Designing an antibody Fv against a DUF5615 family PIN-like protein

The target is a DUF5615 family PIN-like protein from Ktedonobacterales: MAALYVDEGISRQLVIDLVAQGFVIVHALDLGPKGRHDTVLFREAQQRQTTIFTLNRADFLFLATAWQEWGLGNYFGIITPKPGKQPTPIVIAQTLLQYCRDTSSFINRIELF

The starting Fv, with each chain numbered sequentially: VH: EVQLVESGGGLIQPGGSLRLSCAASGLTISSYAMHWVRQAPGKGLEWVSVLRSNGSTNYADSVKGRFTISRNNSKNTLYLQMNSLRAEDTAIYYCARLNYRTGDSWGQGTLVTVSS VL: DIQMTQSPSSVSASVGDRVTITCRASQGVFDWLAWYQQKPGKAPQLLIYAADSLYSGVPPRFSGSGSGTDFTLTITSLQPEDFASYYCQQLSRSLRYTFGGGTKVEIK

Folding the sequences together gives this model.
């Protein structure tokens, strides 16, 4: 099972339901208050060696680029929608479940859905 | 030991072209984002361009369309092709790797003077 | 496009003085800002990365702080070797790098 870090834009109830099924998911709001800078969330995800699942494509792609170029280490992957897509809640839930079941390494990878 | 050695600078008239080279040893340039940074005499640092390990590039607005960054992986050498040179391009040009884990690596620079 | 405004452009100081240099970004919220030192005739050297992390071998009298748009480099007790020029640097969302205009620290 993949260990996932989901940002504030993901339903907390969806995460609770998946954790009850035995998946390893950390929700950003369980670690701190709403509105923390994306740089903090990104760093937390790397410290926990987790793959980020986010709807905020542009900010996290930028942070991954900066992380690698400044030599801060590996990042453990980003899963985010394709440019210009606005996925429905059903698509978000299905995709999150798909990646919860994926055992592949996402080190230094960007996955688009 | 990492070494970056720039060459190809010189005196050129406005409108002319030069190609700068940066020979690298102790690092594999295709594994890192590699940069050109310039500094006009008595002035501050100005970022010029980056070539990333995946081949993508970005340029400062002041040079976009005139300068091209590239590399030859078998020679472990970074290049800056500079066309349509202007007096304001006069500067020392540094080749650099900006990476905190392995340490910053900067060359000693090569002087480009654009003067009629 | 992001502009980096660095101030002051120069400062005259004595050994032992506290020196503060600021860098302001025109947009954005980036905690991943670097500070560089450059001595005359030499290439720049990294001091601070990620706004507040000291690069290996840099003396602890150097410190960085800030987030969002406002960032500060502080030297708590200026030493003779600290007379140099200082630059902030960041990576913009357009994947371009920008240096600040620089601050020259001179002997009073």
């Amino acid at each position: 099972m993949a260990a996932l870090y989901v940002d504030e834009g993901i339903s907390r109830q969806l995460v609770i339901d998946l954790v009850a099924q035995g998946f390893v998911i950390v929700h950003a709001l369980d670690l701190g208050p709403k509105g923390r800078h994306d740089t903090v969330l990104f760093r937390e995800a790397q410290q926990r060696q987790t793959t980020i699942f986010t709807l905020n494509r542009a900010d996290f792609l930028f942070l991954a680029t900066a992380w690698q170029e400044w030599g801060l280490g590996n990042y453990f992957g980003i899963i985010t929608p394709k440019p210009g897509k606005q996925p429905t809640p059903i698509v978000i839930a299905q995709t999150l479940l798909q990646y919860c079941r994926d055992t592949s390494s996402f080190i230094n990878r960007i996955e688009l859905f | 030991e990492v070494q970056l050695v720039e060459s190809g600078g010189g005196l050129i008239q406005p409108g002319g072209s030069l190609r700068l080279s940066c020979a690298a040893s102790g690092l594999t340039i295709s594994s890192y984002a590699m940069h050109w940074v310039r500094q006009a005499p008595g002035k501050g640092l100005e970022w010029v361009s980056v070539l990333r390990s995946n081949g993508s590039t970005n340029y400062a607005d002041s040079v976009k369309g005139r300068f091209t960054i590239s590399r030859n992986n078998s020679k472990n050498t970074l290049y800056l092709q500079m066309n349509s040179l202007r007096a304001e391009d006069t500067a020392i040009y540094y080749c650099a790797r900006l990476n905190y884990r392995t340490g910053d690596s900067w060359g000693q620079g090569t002087l480009v003077t654009v003067s009629s | 496009d992001i502009q980096m405004t660095q101030s002051p452009s120069s400062v005259s100081a004595s050994v032992g003085d506290r020196v503060t240099i600021t860098c302001r970004a025109s947009q954005g919220v980036f905690d991943w800002l670097a500070w560089y030192q450059q001595k005359p005739g030499k290439a720049p050297q990294l001091l601070i990365y990620a706004a507040d992390s000291l690069y290996s071998g840099v003396p602890p009298r150097f410190s960085g702080s800030g987030s969002g748009t406002d960032f500060t480099l502080t030297i708590t007790s200026l030493q003779p070797e600290d007379f140099a020029s200082y630059y902030c640097q960041q990576l913009s969302r357009s994947l371009r790098y920008t240096f600040g205009g620089g601050t020259k620290v001179e002997i009073k």

Every structure and outcome here comes from computational prediction, and none has been measured.

1. What happens to binding with VH Y100E + VL F30G? It is predicted to decrease, so the starting Fv remains the working design. The swaps remove aromatic rings from CDR-H3 and CDR-L1, leaving an acid and a flexible glycine. Neither the start nor the variant docks convincingly, so no particular contact can be blamed.

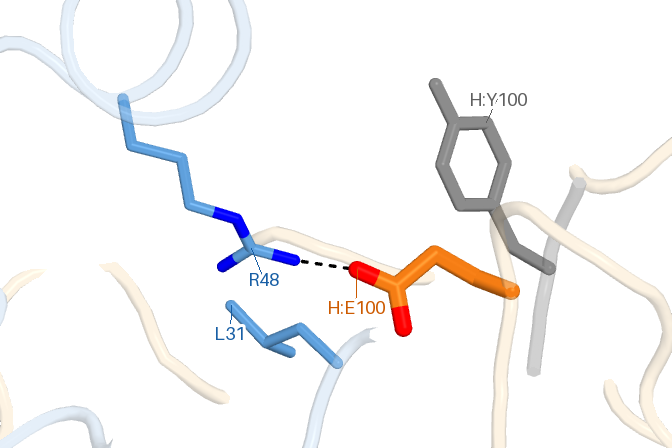
VH Y100E near target L31 and R48, with the old side chain in gray laid onto the new pose, the new one in orange and target residues in blue. Dashes in these pictures mark polar contacts in a single prediction; only those that persist from model to model count as bonds in the text.

2. True or false: VL F30Y + VL L95T strengthens binding? False; predicted binding gets weaker. The CDR-L1 ring gains a hydroxyl, and a CDR-L3 leucine becomes a smaller, more polar threonine. The Fv still has no reliable placement, which leaves the cause open.

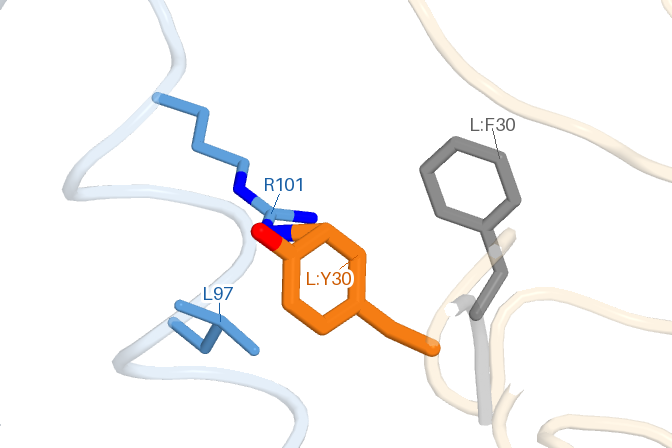
VL F30Y near target L97 and R101, with the old binder laid onto the new pose.

3. Is the VL L95F + VL Y97D variant a stronger binder? No, it is modelled as a weaker one. CDR-L3 gains a ring at one position and trades a ring for a negative charge at another. Without a trustworthy complex, neither swap can be tied to the decline.

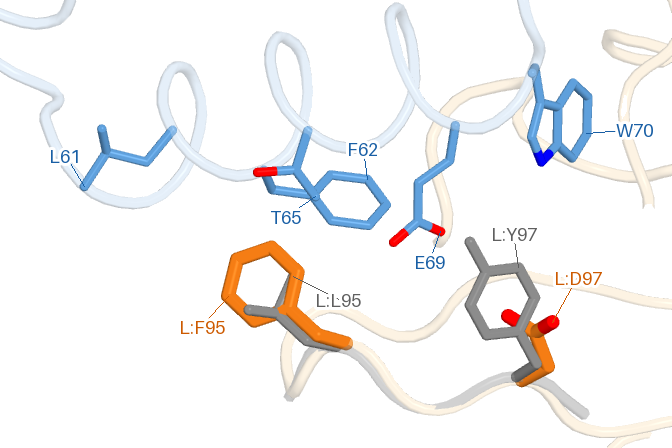
VL L95F + VL Y97D with target L61, F62, T65, E69 and W70.

4. Is VH R101L + VL L33V a gain or a loss? The prediction is a loss. CDR-H3 gives up a positive charge for a hydrophobic side chain, while a CDR-L1 leucine shortens to valine. The docking is too uncertain to say what either residue touches.

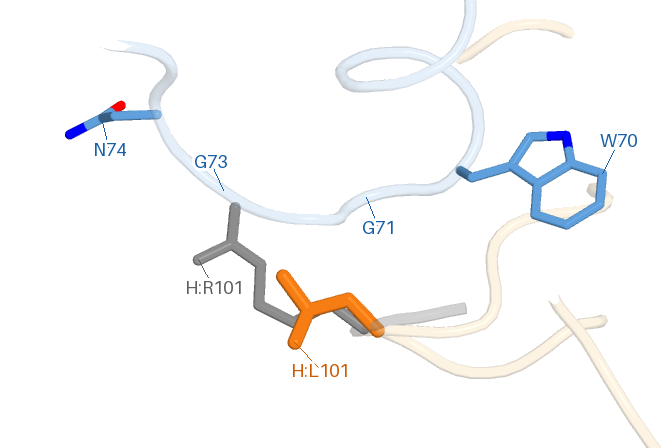
VH R101L with target W70, G71, G73 and N74.

5. Would passing over VL R93E + VL Y97W mean missing a better binder? No, computed binding declines. One swap reverses a charge in CDR-L3, and the other enlarges an aromatic ring in the same loop. There is no dependable pose, and the verdict applies only to the pair.

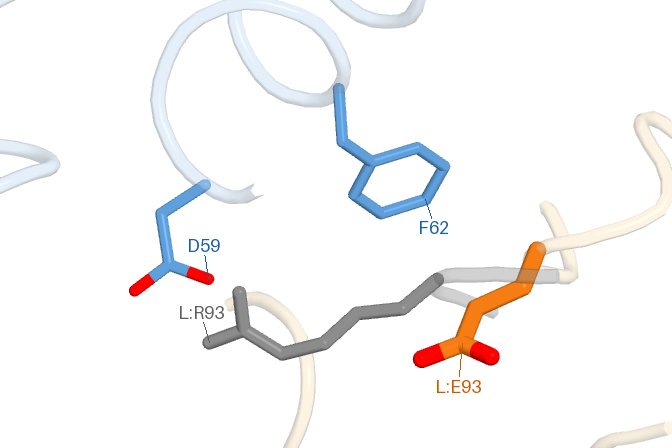
VL R93E with target D59 and F62.

6. What should we expect from VL D31W + VL L95T? Binding is predicted to be impaired relative to the working design. A bulky indole replaces an acid in CDR-L1, and CDR-L3 loses some hydrophobic surface. The Fv again settles nowhere with confidence, so contacts offer no explanation.

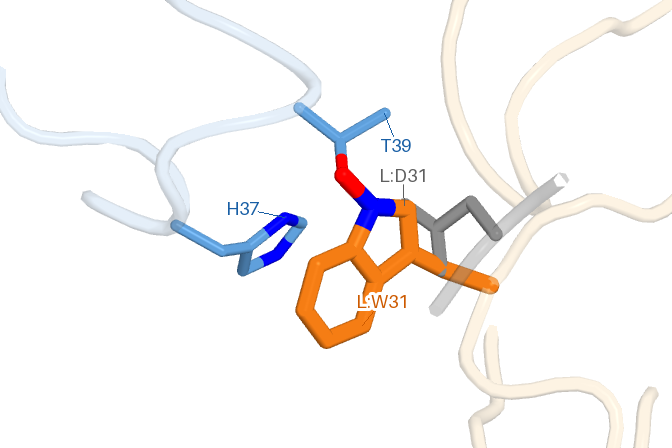
VL D31W with target H37 and T39.

7. Suppose VL W32D + VL R93Y goes in: what happens to binding? It decreases in the model. CDR-L1 exchanges a large ring for an acid and CDR-L3 exchanges arginine for tyrosine, making VL more negative. With the placement unresolved, the effects of charge and shape cannot be separated.

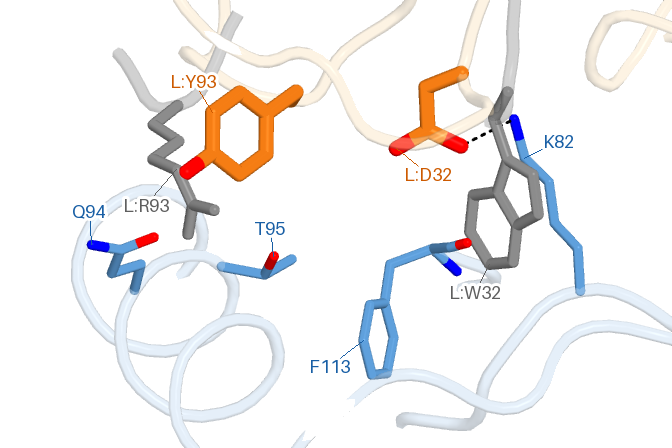
VL W32D + VL R93Y near target K82, Q94, T95 and F113, with the old binder laid onto the new pose.

8. True or false: VL D31S + VL A51D strengthens binding? True, predicted binding improves greatly, and this becomes the working design. The Fv now adopts a credible pose, with VL S31 in CDR-L1 resting against target F62. VL D51 in CDR-L2 makes no consistent target contact. A small neutral serine plausibly suits the aromatic surface better than aspartate, whose charge is costly to bury, although VL D51 could help indirectly.

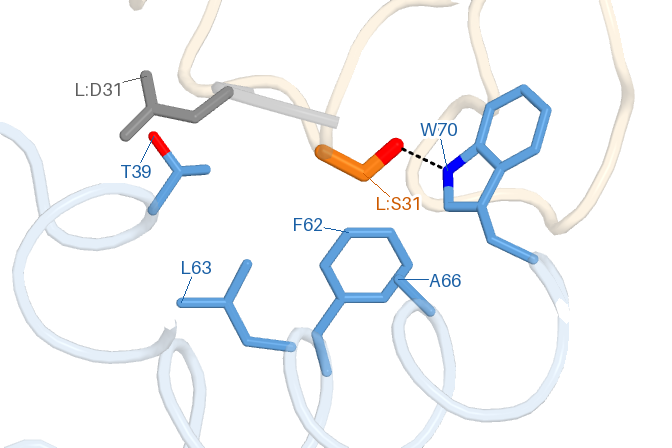
VL D31S near target T39, F62, L63, A66 and W70, with the old binder laid onto the new pose.

9. Does VH R52I + VL S31N make a stronger binder? No, it is predicted to be far weaker, and the pose becomes uncertain. In the working design, VH R52 in CDR-H2 forms a salt bridge with target E69, and VL S31 meets target F62. Isoleucine cannot pair with an acid, making the lost bridge a reasonable suspect, but this round does not separate the swaps.

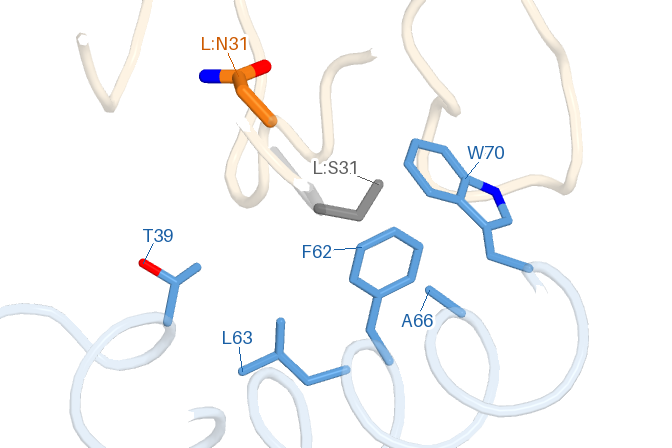
VL S31N with target T39, F62, L63, A66 and W70.

10. Would you call VL V29P + VL Y97W a gain or a loss? It is a predicted gain, and both swaps join the working design. In CDR-L3, VL Y97 hydrogen-bonds to target E69 and lies against target W70; tryptophan gives up the bond and packs against both. In CDR-L1, VL V29 only grazes target H37, and proline only grazes target D59. Elsewhere, VH N99 and VH R101 gain packing with target G71 and L72, respectively. The broader ring may fit better, or proline may steady its loop. VL Y97W also appears in the losing pair of round 5, so its partner swap or the background evidently matters.

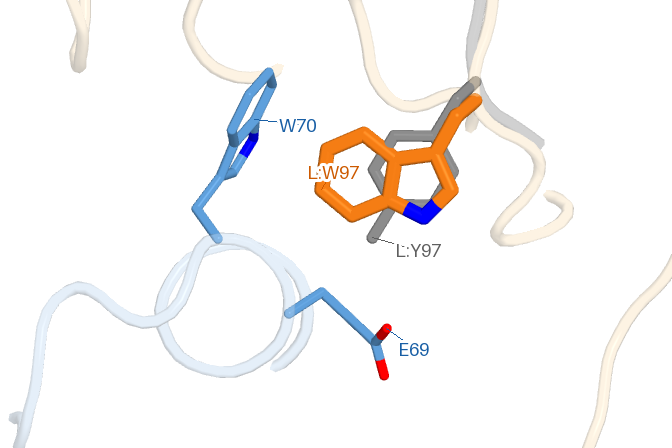
VL Y97W with target E69 and W70.

11. Would skipping VH L98Y + VL F30Q mean missing a better binder? No, it is expected to bind about the same, and the working design stands. The faint contact of VH position 98, in CDR-H3, shifts from target E69 and W70 to G71. VL position 30 brushes target T39, F62 and L63 with either side chain. VL L95 gains packing with target F62, while VH N99 loses it with target G71 and VL W32 with target R43. Both swapped positions seem peripheral to the interface.

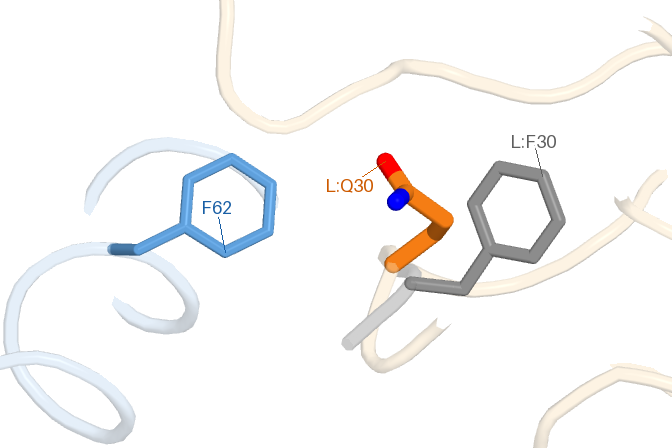
VL F30Q with target F62.

12. How should VH Y100W + VL F30R compare with the working design? Predicted binding is comparable, and neither swap is kept. VH W100 retains the backbone hydrogen bond and packing with target W70 and also reaches target L72, while VL R30 stays at the fringe, near target F62 and L63. However, VH R101 loses its backbone bond with target G71, and target W70 loses its bond to VL S31 and its packing with VL A34. The gains and losses may cancel.

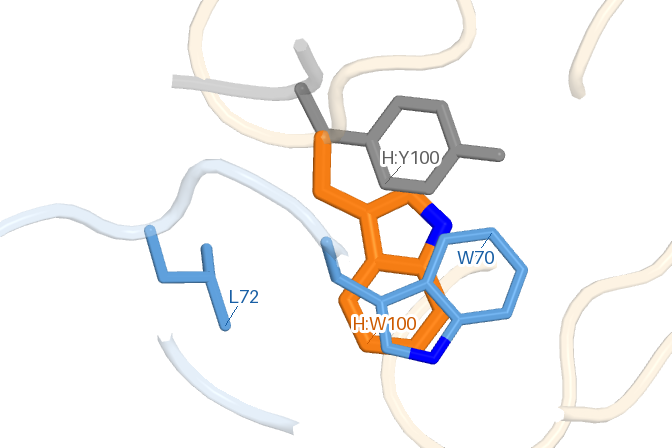
VH Y100W with target W70 and L72.

13. What does VL S31N + VL L91F do to binding? Computed binding stays put, as does the working design. Asparagine keeps serine's contact with target F62 and hydrogen bond to target W70, adding target A66. In CDR-L3, phenylalanine keeps leucine's contacts with target A66, E69 and W70 and extends to F62 and T65. VL W32 trades target R43 for W70, and VL L95 leaves target T65. Broader contact brings no clear benefit here, but the tolerance of VL N31 points further toward VH R52I as the problem in round 9.

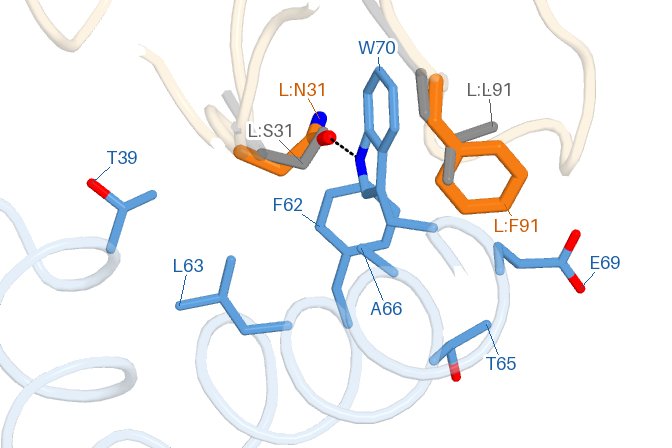
VL S31N + VL L91F with target T39, F62, L63, T65, A66, E69 and W70.

14. True or false: VH L98D + VL F30W strengthens binding? False; modelled binding gets much weaker, and no reliable pose remains. Both original residues touch the target only lightly, so their contacts do not explain so large a drop. An acid near target E69 might be repelled, or the indole might crowd CDR-L1, but both ideas are conjecture.

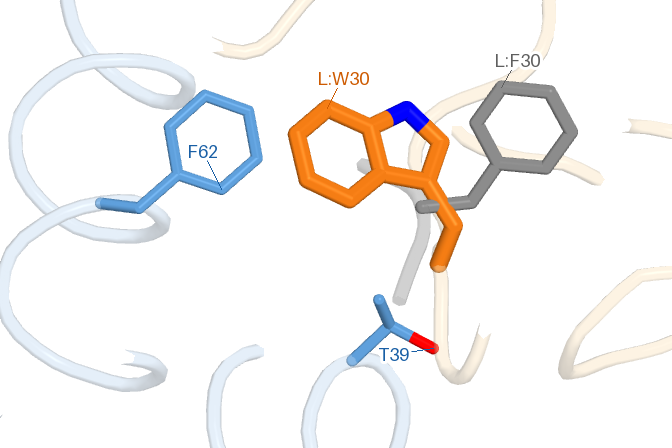
VL F30W near target T39 and F62, with the variant laid onto the earlier design's pose.

15. Is VL W32Q + VL W97A a stronger binder? No, it is far weaker by prediction and no longer docks convincingly. In the working design, VL W32 hydrogen-bonds to the backbone of target T39 and nestles among target T39, F42, R43, L63, A66 and W67. VL W97 covers target E69 and W70. Glutamine and alanine probably cannot replace the broad surfaces of these rings, though each swap's share of the loss is unknown.

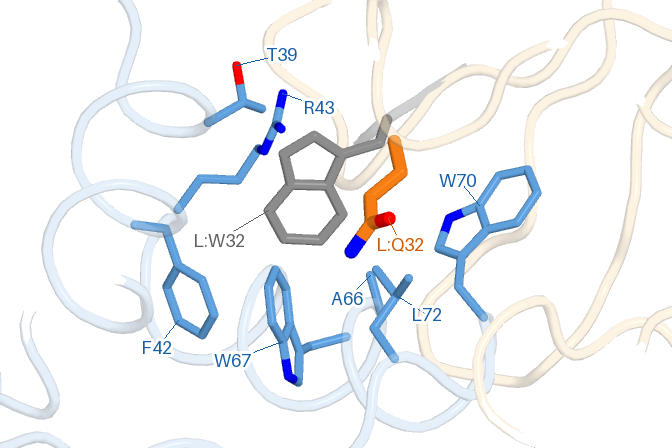
VL W32Q near target T39, F42, R43, A66, W67, W70 and L72, with the variant laid onto the earlier design's pose.

16. Does VH Y100R + VL S31R amount to a gain or a loss? The model indicates a large loss. VH R100 keeps tyrosine's contacts with target W70, adding a backbone bond with target G71 and packing with target L72. VL R31 spreads from target F62 to T39 and L63 and bonds to target W70 through its backbone. Meanwhile, VL W32 loses its hydrogen bond to target T39, and VH N99 its packing with target G71. The contacts alone hardly explain the size of the drop; placing positive charges against a largely nonpolar surface may be the cost.

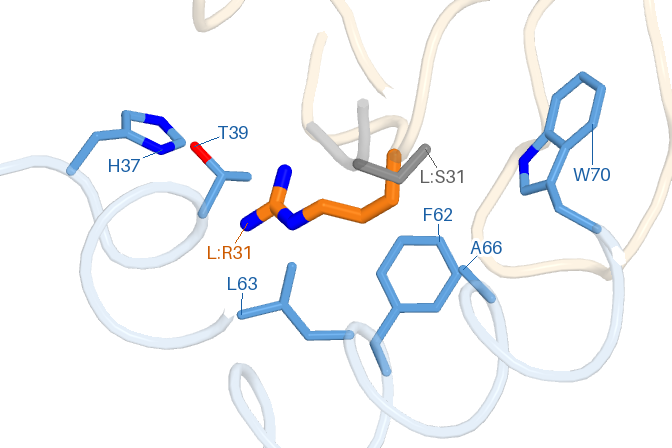
VL S31R with target H37, T39, F62, L63, A66 and W70.

17. Would leaving out VL W32Q + VL L95Y forfeit a better binder? No, predicted binding falls sharply, and the placement becomes unreliable. The pair removes the extensively packed VL W32 ring and enlarges VL L95, which sits against target T65. Both rounds containing VL W32Q end in steep declines, suggesting that this ring is an anchor, although the swap is never tested alone.

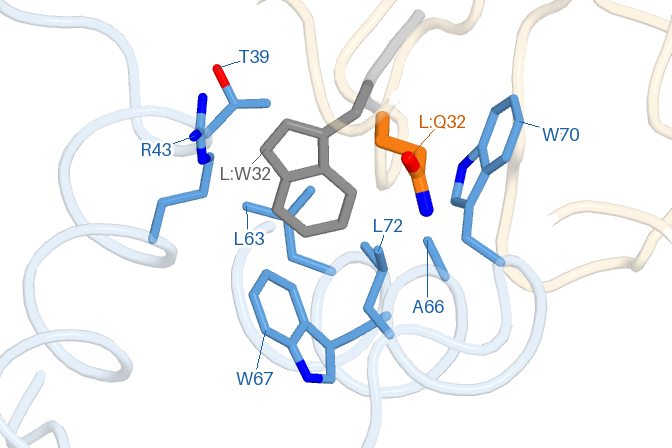
VL W32Q near target T39, R43, L63, A66, W67, W70 and L72, with the variant laid onto the earlier design's pose.

18. What is the expected outcome of VH R52K + VL A34G? Computed binding is impaired, so the working design is unchanged. Lysine preserves the packing and salt bridge with target E69. In CDR-L1, glycine lacks the methyl group that VL A34 sets against target W70 and scarcely reaches that ring, while VL S31 loses its hydrogen bond to it. A looser fit around target W70 is a plausible cause, though lysine may also be an imperfect substitute for arginine.

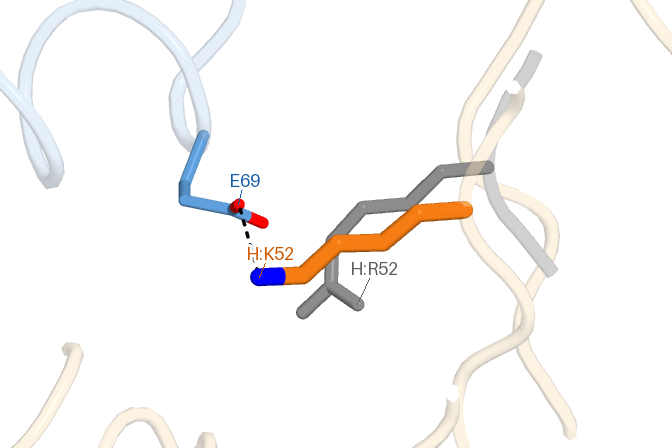
VH R52K with target E69.

The best design overall comes from round 10 and carries VL V29P + VL D31S + VL A51D + VL Y97W: VH: EVQLVESGGGLIQPGGSLRLSCAASGLTISSYAMHWVRQAPGKGLEWVSVLRSNGSTNYADSVKGRFTISRNNSKNTLYLQMNSLRAEDTAIYYCARLNYRTGDSWGQGTLVTVSS VL: DIQMTQSPSSVSASVGDRVTITCRASQGPFSWLAWYQQKPGKAPQLLIYADDSLYSGVPPRFSGSGSGTDFTLTITSLQPEDFASYYCQQLSRSLRWTFGGGTKVEIK

It is predicted to bind far better than the start, with moderate confidence in the modelled interface.

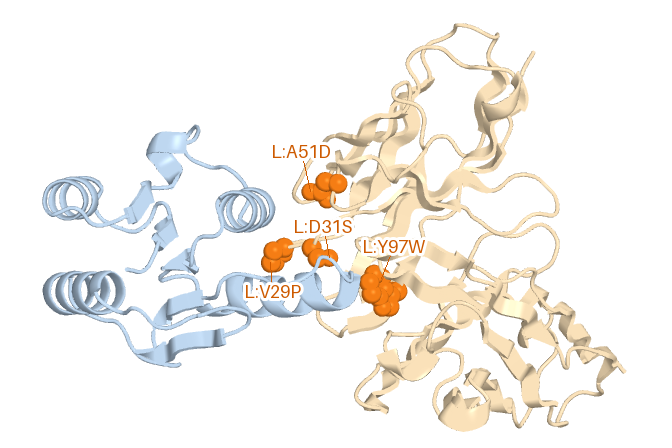
The whole final complex, with the target in pale blue, the binder in pale orange and side chains that differ from the start as orange spheres.

For this target, the predictions favor covering the helical surface around its F62, A66 and W70 with aromatic and compact neutral side chains. That means tryptophan at VL 32, a small polar residue such as serine at VL 31, and VL A34, Q89, L91 and W97 surrounding target W70. VH Y100 and R101 add backbone hydrogen bonds with target W70 and G71. Charges are favored where they have partners: VH R52 with target E69, VL D52 with target R43, and VL R93 with target D59.

Because every swap is tested in a pair, the cautions are inferences. The predictions argue against stripping the rings from VL 32 and 97, removing the positive charge at VH 52 or VL 93, shrinking VL A34, putting an acid at VH 98, or placing charged residues at VL 31 and VH 100. They favor a snug fit around target W70 with the salt bridges intact, and show no clear reward for extra bulk at VL 91 or VH 100.